# Reshaping a nanobody against a plasmid stabilization protein

The target was a plasmid stabilization system protein from Methanomicrobiaceae.

Target sequence: MAFRLSYSSSARHALKKIPREISLRLVSELKSLAEEKDPAFFLKNLHGFDNPPLYSLRIGRYRAVMSVLDDVMIIHVIEIGHRSSVYRRF

Starting nanobody, numbered sequentially along the chain: QVKLEESGGGLVQAGGSLRLSCAASGSVSSIQSVGWFRQAPGKEREFVADIFSRTGSIYYADSVKGRFTIYRDNYKNTVYLQMNSLKPEDTAVYYCNAELYRTDDDYWGQGTQVTVSS

Structure prediction before any mutation:
């Protein structure tokens, strides 16, 4: 029914390092998104990533990058930056 | 696909108030979030506040929390930034930005100048 959230080790480390208010709100928004039937519908696509597609969510100056599979959302990276620097890691 | 038009900037004395508007047109149902950003001369553009379309969740930068209020009129497709207790350090060009669902595109307005005199 709901999607399971999974955080990479990189994303977990970032959540501990970024301001607490940002991390709590990001987690809250991701949990709400995981309750949707189709979370990818409510996410920004990262163009140039086709195998597999990647998506992002911005809160403030931070961006979480993720994949959405059959029943899991995998949060790969959370960092400060605009799209070009985040895209380069992939 | 989305156009954003900011308005409401101007010159105001410290302690004063302004309300900025960001009117959206075009594919407005595609908007994931609207955010306000600002850039002072010689500084990097900084985040001010955002509001999410799906949840209505709101987020403020620490520097404006308690003084600024972001809110939305869905009928007018307009996001407002009420700025109270303005300080000279709030002087900047204010931009609205729309992040979109299901595309790599995002959109920026042209900016509106806010000048706070001491």
């Amino acid at each position: 029914m709901a999607f399971r959230l999974s955080y990479s080790s990189s994303a977990r480390h970032a959540l501990k390092k970024i301001p607490r208010e940002i991390s709590l709100r990001l987690v809250s928004e991701l949990k709400s998104l995981a309750e949707e039937k189709d979370p990818a519908f409510f996410l920004k696509n990262l163009h140039g990533f086709d195998n597999p597609p990647l998506y992002s969510l911005r809160i403030g100056r931070y961006r979480a990058v993720m994949s959405v599979l059959d029943d899991v959302m995998i949060i790969h990276v959370i960092e400060i930056g605009h799209r070009s620097s985040v895209y380069r890691r992939f | 696909q989305v156009k954003l038009e900011e308005s409401g900037g101007g010159l105001v004395q410290a302690g004063g108030s302004l309300r900025l508007s960001c009117a959206a047109s075009g594919s407005v149902s595609s908007i994931q979030s609207v955010g306000w950003f600002r850039q002072a001369p010689g500084k990097e553009r900084e985040f001010v506040a955002d509001i999410f379309s799906r949840t209505g969740s709101i987020y403020y930068a620490d520097s404006v929390k308690g003084r600024f209020t972001i809110y939305r009129d869905n009928y007018k497709n307009t996001v407002y930034l009420q700025m109270n207790s303005l300080k000279p350090e709030d002087t900047a060009v204010y931009y609205c930005n729309a992040e979109l669902y299901r595309t790599d595109d995002d959109y920026w307005g042209q900016g509106t100048q806010v000048t706070v005199s001491s």

All structures and binding effects described here were computed, and none was measured.

## Arginine 54 to threonine, threonine 55 to tyrosine

The first step changed two CDR2 neighbours. Arg54 had formed salt bridges with target Glu29 and Glu36 and lain against Ser32, Leu33 and Phe42, while Thr55 hydrogen-bonded to target Glu29.

The takeaway was that predicted binding deteriorated sharply, so the starting design remained the template. No reliable pose emerged. Removing a positive charge from an acidic patch was a plausible cause, though the bulky tyrosine could also have contributed.

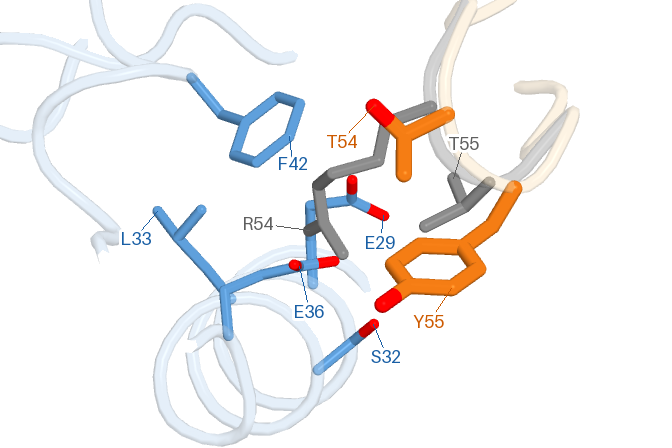
Arginine 54 to threonine and threonine 55 to tyrosine on the earlier pose, with old side chains gray, new ones orange, and target residues, including Glu29 and Glu36, blue. The close-ups each come from a single predicted structure, whose polar contacts are dashed; the discussion ignores those that don't recur across predictions.

## Glutamine 32 to tryptophan, arginine 102 to threonine

In CDR1, Gln32 had hydrogen-bonded to the backbone of target Phe42. In CDR3, Arg102 had rested on target Phe41 and paired its backbone with that of Leu43.

The bottom line was much poorer predicted binding, and both changes were dropped. The nanobody could not be placed with confidence, and neither change could be blamed alone.

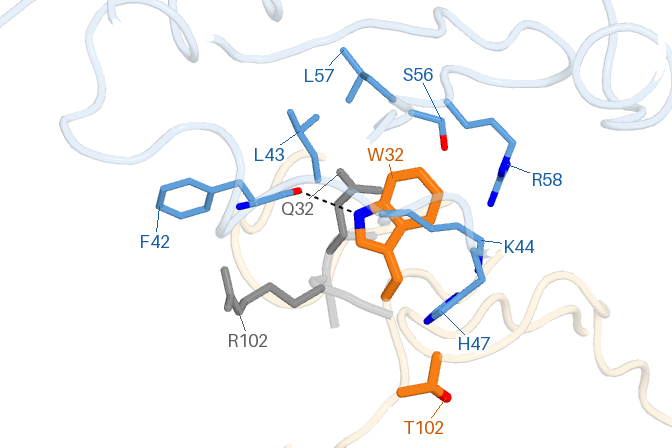
Glutamine 32 to tryptophan and arginine 102 to threonine, with target residues including Phe42, Leu43 and Arg58.

## Isoleucine 58 to threonine

The nanobody's Ile58 had used only its backbone to hydrogen-bond to target Arg25.

The predicted affinity with threonine exceeded the template's, and this variant became the new template. Thr58 merely grazed target Arg25, but the pose shifted, bringing the nanobody's Asp50 and Phe52 onto that arginine and moving the Gln32 hydrogen bond to the backbone of target Arg58. The benefit may have come from this resettling, since threonine's own contacts did not explain it.

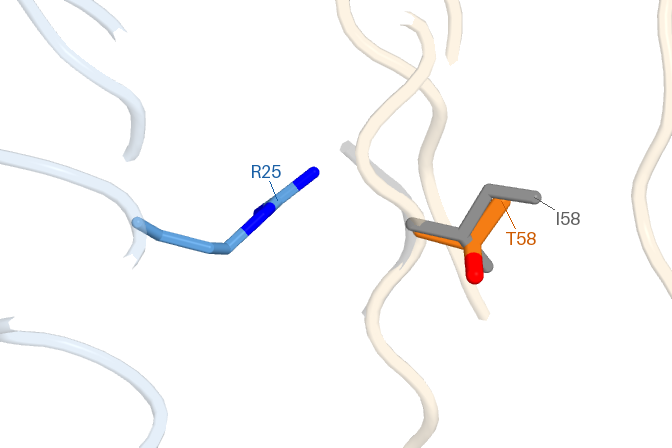
Isoleucine 58 to threonine on the new pose, beside target Arg25.

## Serine 57 to glycine

Ser57 in CDR2 had lain against target Arg25, hydrogen-bonding through both backbone and side chain.

With glycine in place, modelled binding was weaker, and the template kept its serine. Gly57 only brushed target Arg25 and Glu29 in an altered pose. Losing the hydroxyl probably mattered, and glycine may also have loosened the loop.

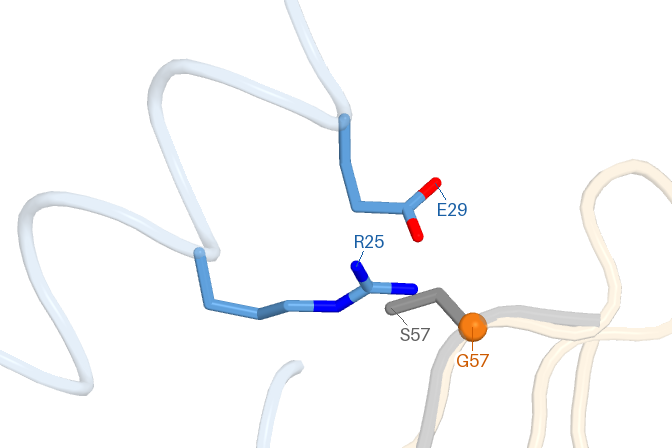
Serine 57 to glycine, with target Arg25 and Glu29.

## Threonine 103 to asparagine, aspartate 106 to serine

In CDR3, Thr103 had scarcely reached target Arg58, whereas Asp106 formed a salt bridge with it.

The upshot was that computed binding held steady, and the template stood. Neither new residue kept a lasting contact, which suggested that this salt bridge was dispensable.

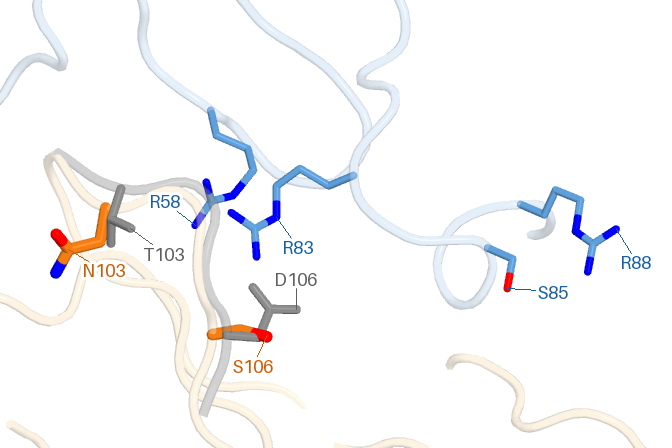
Threonine 103 to asparagine and aspartate 106 to serine, with target residues including Arg58 and Arg83.

## Arginine 102 to methionine

The template's Arg102 had hydrogen-bonded to the backbone of target Ala40, Phe41 and Leu43 while leaning on Phe41 and Phe42.

The net result was far poorer predicted binding, so arginine stayed. In a shifted pose, Met102 still touched target Phe41 and made a backbone pairing with Leu43. Methionine could mimic arginine's greasy stem, but it lacked the guanidinium that donates hydrogen bonds to carbonyls, and that was probably the costly loss.

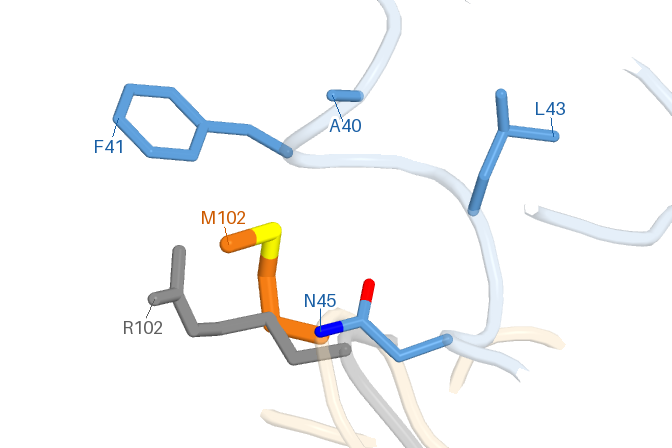
Arginine 102 to methionine, with target Ala40, Phe41, Leu43 and Asn45.

## Leucine 100 to methionine, tyrosine 101 to glutamine

In CDR3, Leu100 had made only glancing contact with target Arg58, and Tyr101 had sat against target Phe42 and Leu57.

The computed affinity of this pair exceeded the template's, and both changes were carried forward. Met100 skimmed target Leu43 and Lys44, while Gln101 stayed on target Phe42. As the pose moved, CDR1 gained contacts: Gln32 with target Ser56 and Leu57, and Ser33 with target Arg58. Removing the ring may have made room for that loop, although this step could not separate the two changes.

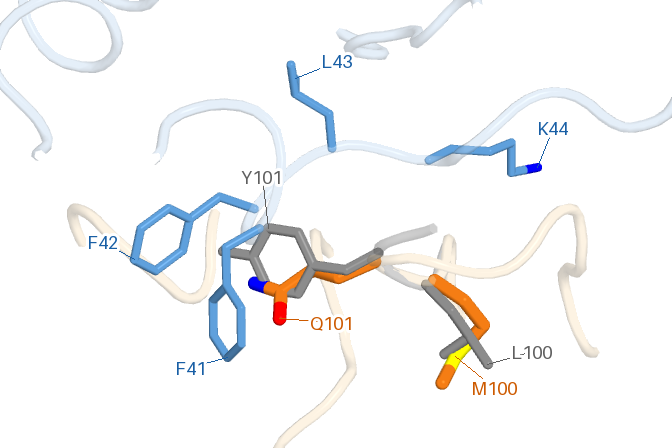
Leucine 100 to methionine and tyrosine 101 to glutamine, with target Phe41 through Lys44.

## Serine 57 to alanine

In this template, Ser57 had hydrogen-bonded to both target Arg25 and Glu29.

With alanine there, predicted binding was much weaker, and the change was discarded. Ala57 found no stable partner, the pose moved, and the new CDR1 contacts disappeared. Together with the glycine result, this pointed to a need for the hydroxyl that small size alone could not meet.

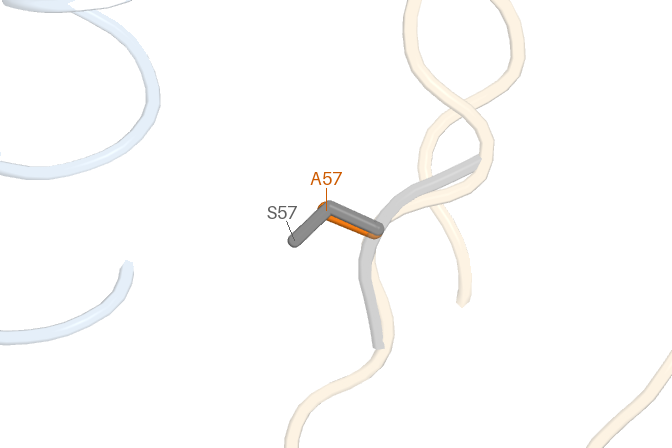
Serine 57 to alanine, with no target residue near enough to draw.

## Arginine 54 to glutamate

The nanobody's Arg54 had again bridged target Glu29 and Glu36, and also hydrogen-bonded to target Ser32.

The takeaway for glutamate was a steep fall in predicted binding, leaving the template unchanged. There was no dependable pose to inspect, but a carboxylate between two target glutamates would be expected to repel both.

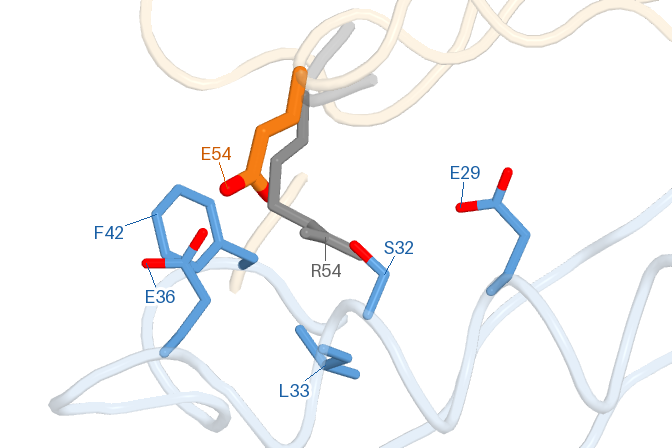
Arginine 54 to glutamate on the earlier pose, with target residues including Glu29, Ser32 and Glu36.

## Serine 33 to tryptophan

Ser33 in CDR1 had hydrogen-bonded to target Arg58.

The bottom line on tryptophan was poorer modelled binding, and serine was retained. Trp33 lay against target Arg58 and bonded to its backbone, but neighbouring Gln32 lost its own bond to that backbone. The large ring seemed to gain contact at the expense of the surrounding fit.

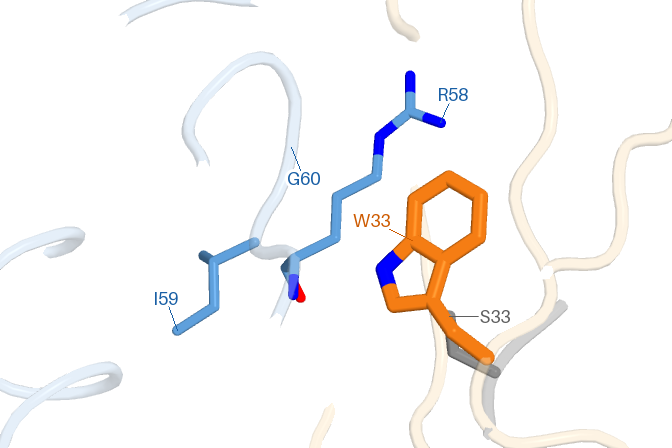
Serine 33 to tryptophan, with target Arg58, Ile59 and Gly60.

## Glutamate 99 to glutamine

Glu99 in CDR3 had formed salt bridges with target Lys44, Arg58 and Arg63.

The affinity predicted for glutamine trailed the template's, so glutamate stayed. Gln99 touched target Arg58 and Tyr87 in a shifted pose, without the salt bridges. Because the two side chains are nearly the same size, charge was probably what this basic cluster required.

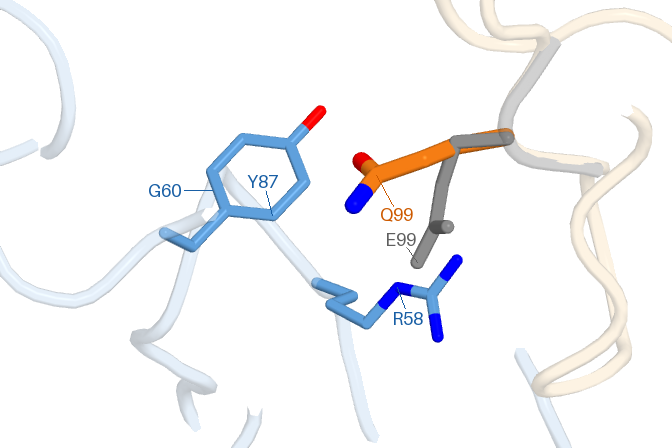
Glutamate 99 to glutamine, with target Arg58, Gly60 and Tyr87.

## Glutamine 101 to tyrosine

This step restored the nanobody's original tyrosine while keeping Met100. Gln101 had rested on target Phe42.

With tyrosine back, computed binding was weaker, and the template kept glutamine. Tyr101 touched target Phe42 and Leu57 and hydrogen-bonded to Glu29, yet the pose moved and CDR1 lost the contacts it had gained. This isolated a benefit of Gln101, probably that it left target Leu57 accessible to the nanobody's Gln32.

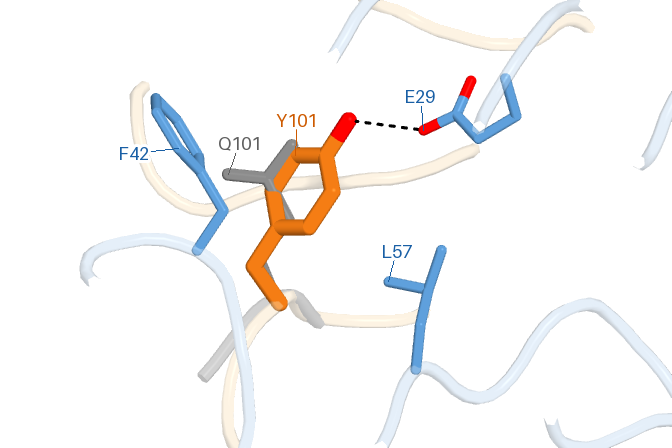
Glutamine 101 to tyrosine, with target Glu29, Phe42 and Leu57.

## Arginine 102 to leucine, aspartate 105 to glutamate

In CDR3, Arg102 had held target Phe41 and Leu43, and the backbone of Asp105 had hydrogen-bonded to target Lys44.

The upshot was that predicted binding deteriorated badly, and neither change was kept. No trustworthy pose was found. The earlier methionine result made the missing arginine the likelier cause, without clearing Glu105.

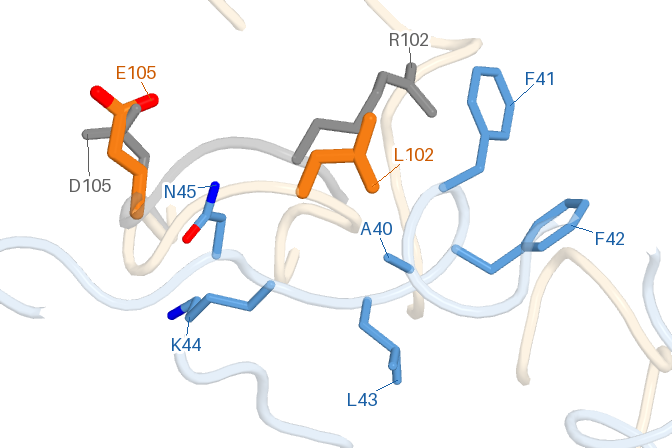
Arginine 102 to leucine and aspartate 105 to glutamate on the earlier pose, with target Ala40 through Asn45.

## Phenylalanine 52 to leucine

Phe52 in CDR2 had pressed against target Glu29, Arg58 and Ile59.

The net result was improved predicted binding, and leucine entered the template. Leu52 touched only target Glu29, and the nanobody's Arg54 lost its salt bridge to that residue. However, the nanobody's Asp50, Tyr59 and Arg102 gained contacts with target Gly60, Glu29 and Asn45, respectively. The smaller side chain may have let the surrounding loops seat better.

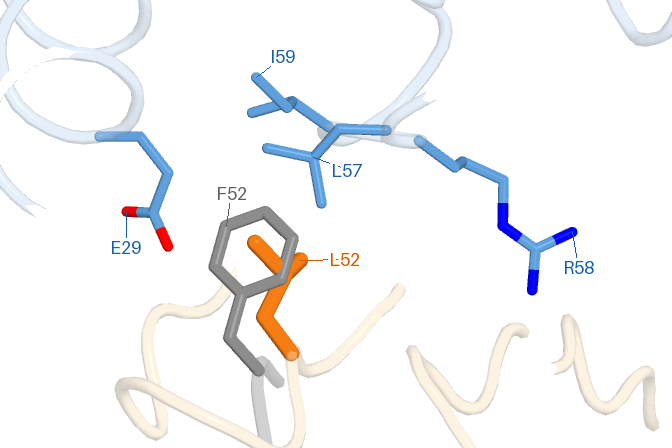
Phenylalanine 52 to leucine, with target Glu29, Leu57, Arg58 and Ile59.

## Valine 34 to isoleucine

Val34 in CDR1 had only just reached target Arg58.

The modelled affinity with isoleucine roughly equalled that of the template, which was retained. Ile34 made the same marginal contact, so its extra carbon apparently added nothing useful.

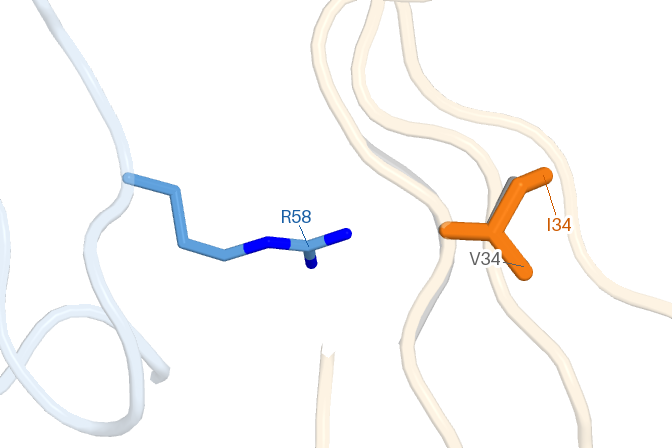
Valine 34 to isoleucine, with target Arg58.

## Aspartate 50 to asparagine, leucine 52 to isoleucine

In CDR2, Asp50 had lain against target Gly60 and hydrogen-bonded to its backbone, while Leu52 touched target Glu29.

With both changes in place, predicted binding was about the same, and the template stood. Asn50 preserved the aspartate's contacts, and Ile52 additionally reached target Ile59. Elsewhere, contacts with target Arg58 were lost, while the nanobody's Asp106 gained a salt bridge to target Lys44. Charge at position 50 seemed unnecessary, although the changes could have offset each other.

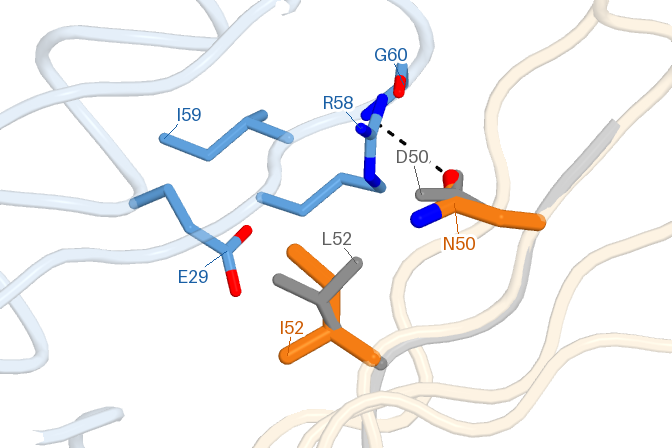
Aspartate 50 to asparagine and leucine 52 to isoleucine, with target Glu29, Arg58, Ile59 and Gly60.

## What this target wants from a binder

The best design carried Leu52, Thr58, Met100 and Gln101, and was predicted to bind far better than the starting nanobody, through a confidently modelled interface.

Final sequence: QVKLEESGGGLVQAGGSLRLSCAASGSVSSIQSVGWFRQAPGKEREFVADILSRTGSTYYADSVKGRFTIYRDNYKNTVYLQMNSLKPEDTAVYYCNAEMQRTDDDYWGQGTQVTVSS

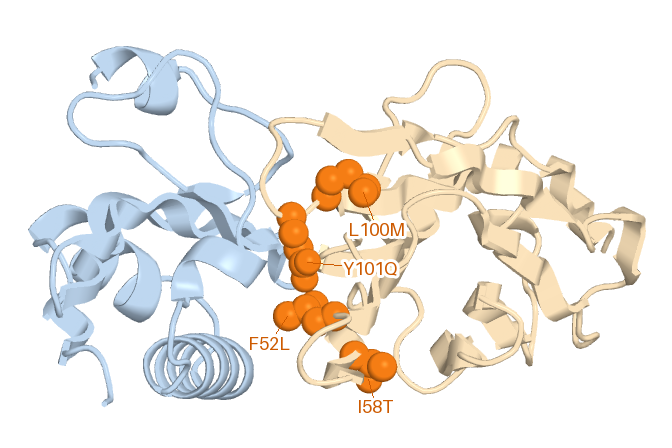
The final complex, with the target pale blue, the nanobody pale orange, and side chains that differ from the start as orange spheres.

The predictions favored three charged anchors on the nanobody: Arg54 at the target's acidic Glu29 and Glu36 patch, Glu99 among its basic Lys44, Arg58 and Arg63, and Arg102 against its backbone around Phe41. They also favored a hydroxyl at nanobody position 57, facing target Arg25 and Glu29.

Around these anchors, modest side chains fared better than aromatic ones: serine at 33, leucine at 52 and glutamine at 101. The nanobody tolerated the changes tried at 34, 50, 103 and 106 without predicted gain. The predictions argued against removing or reversing the anchor charges, stripping the Ser57 hydroxyl, or adding rings that disturbed CDR1's hold on the target strand from Ser56 to Arg58.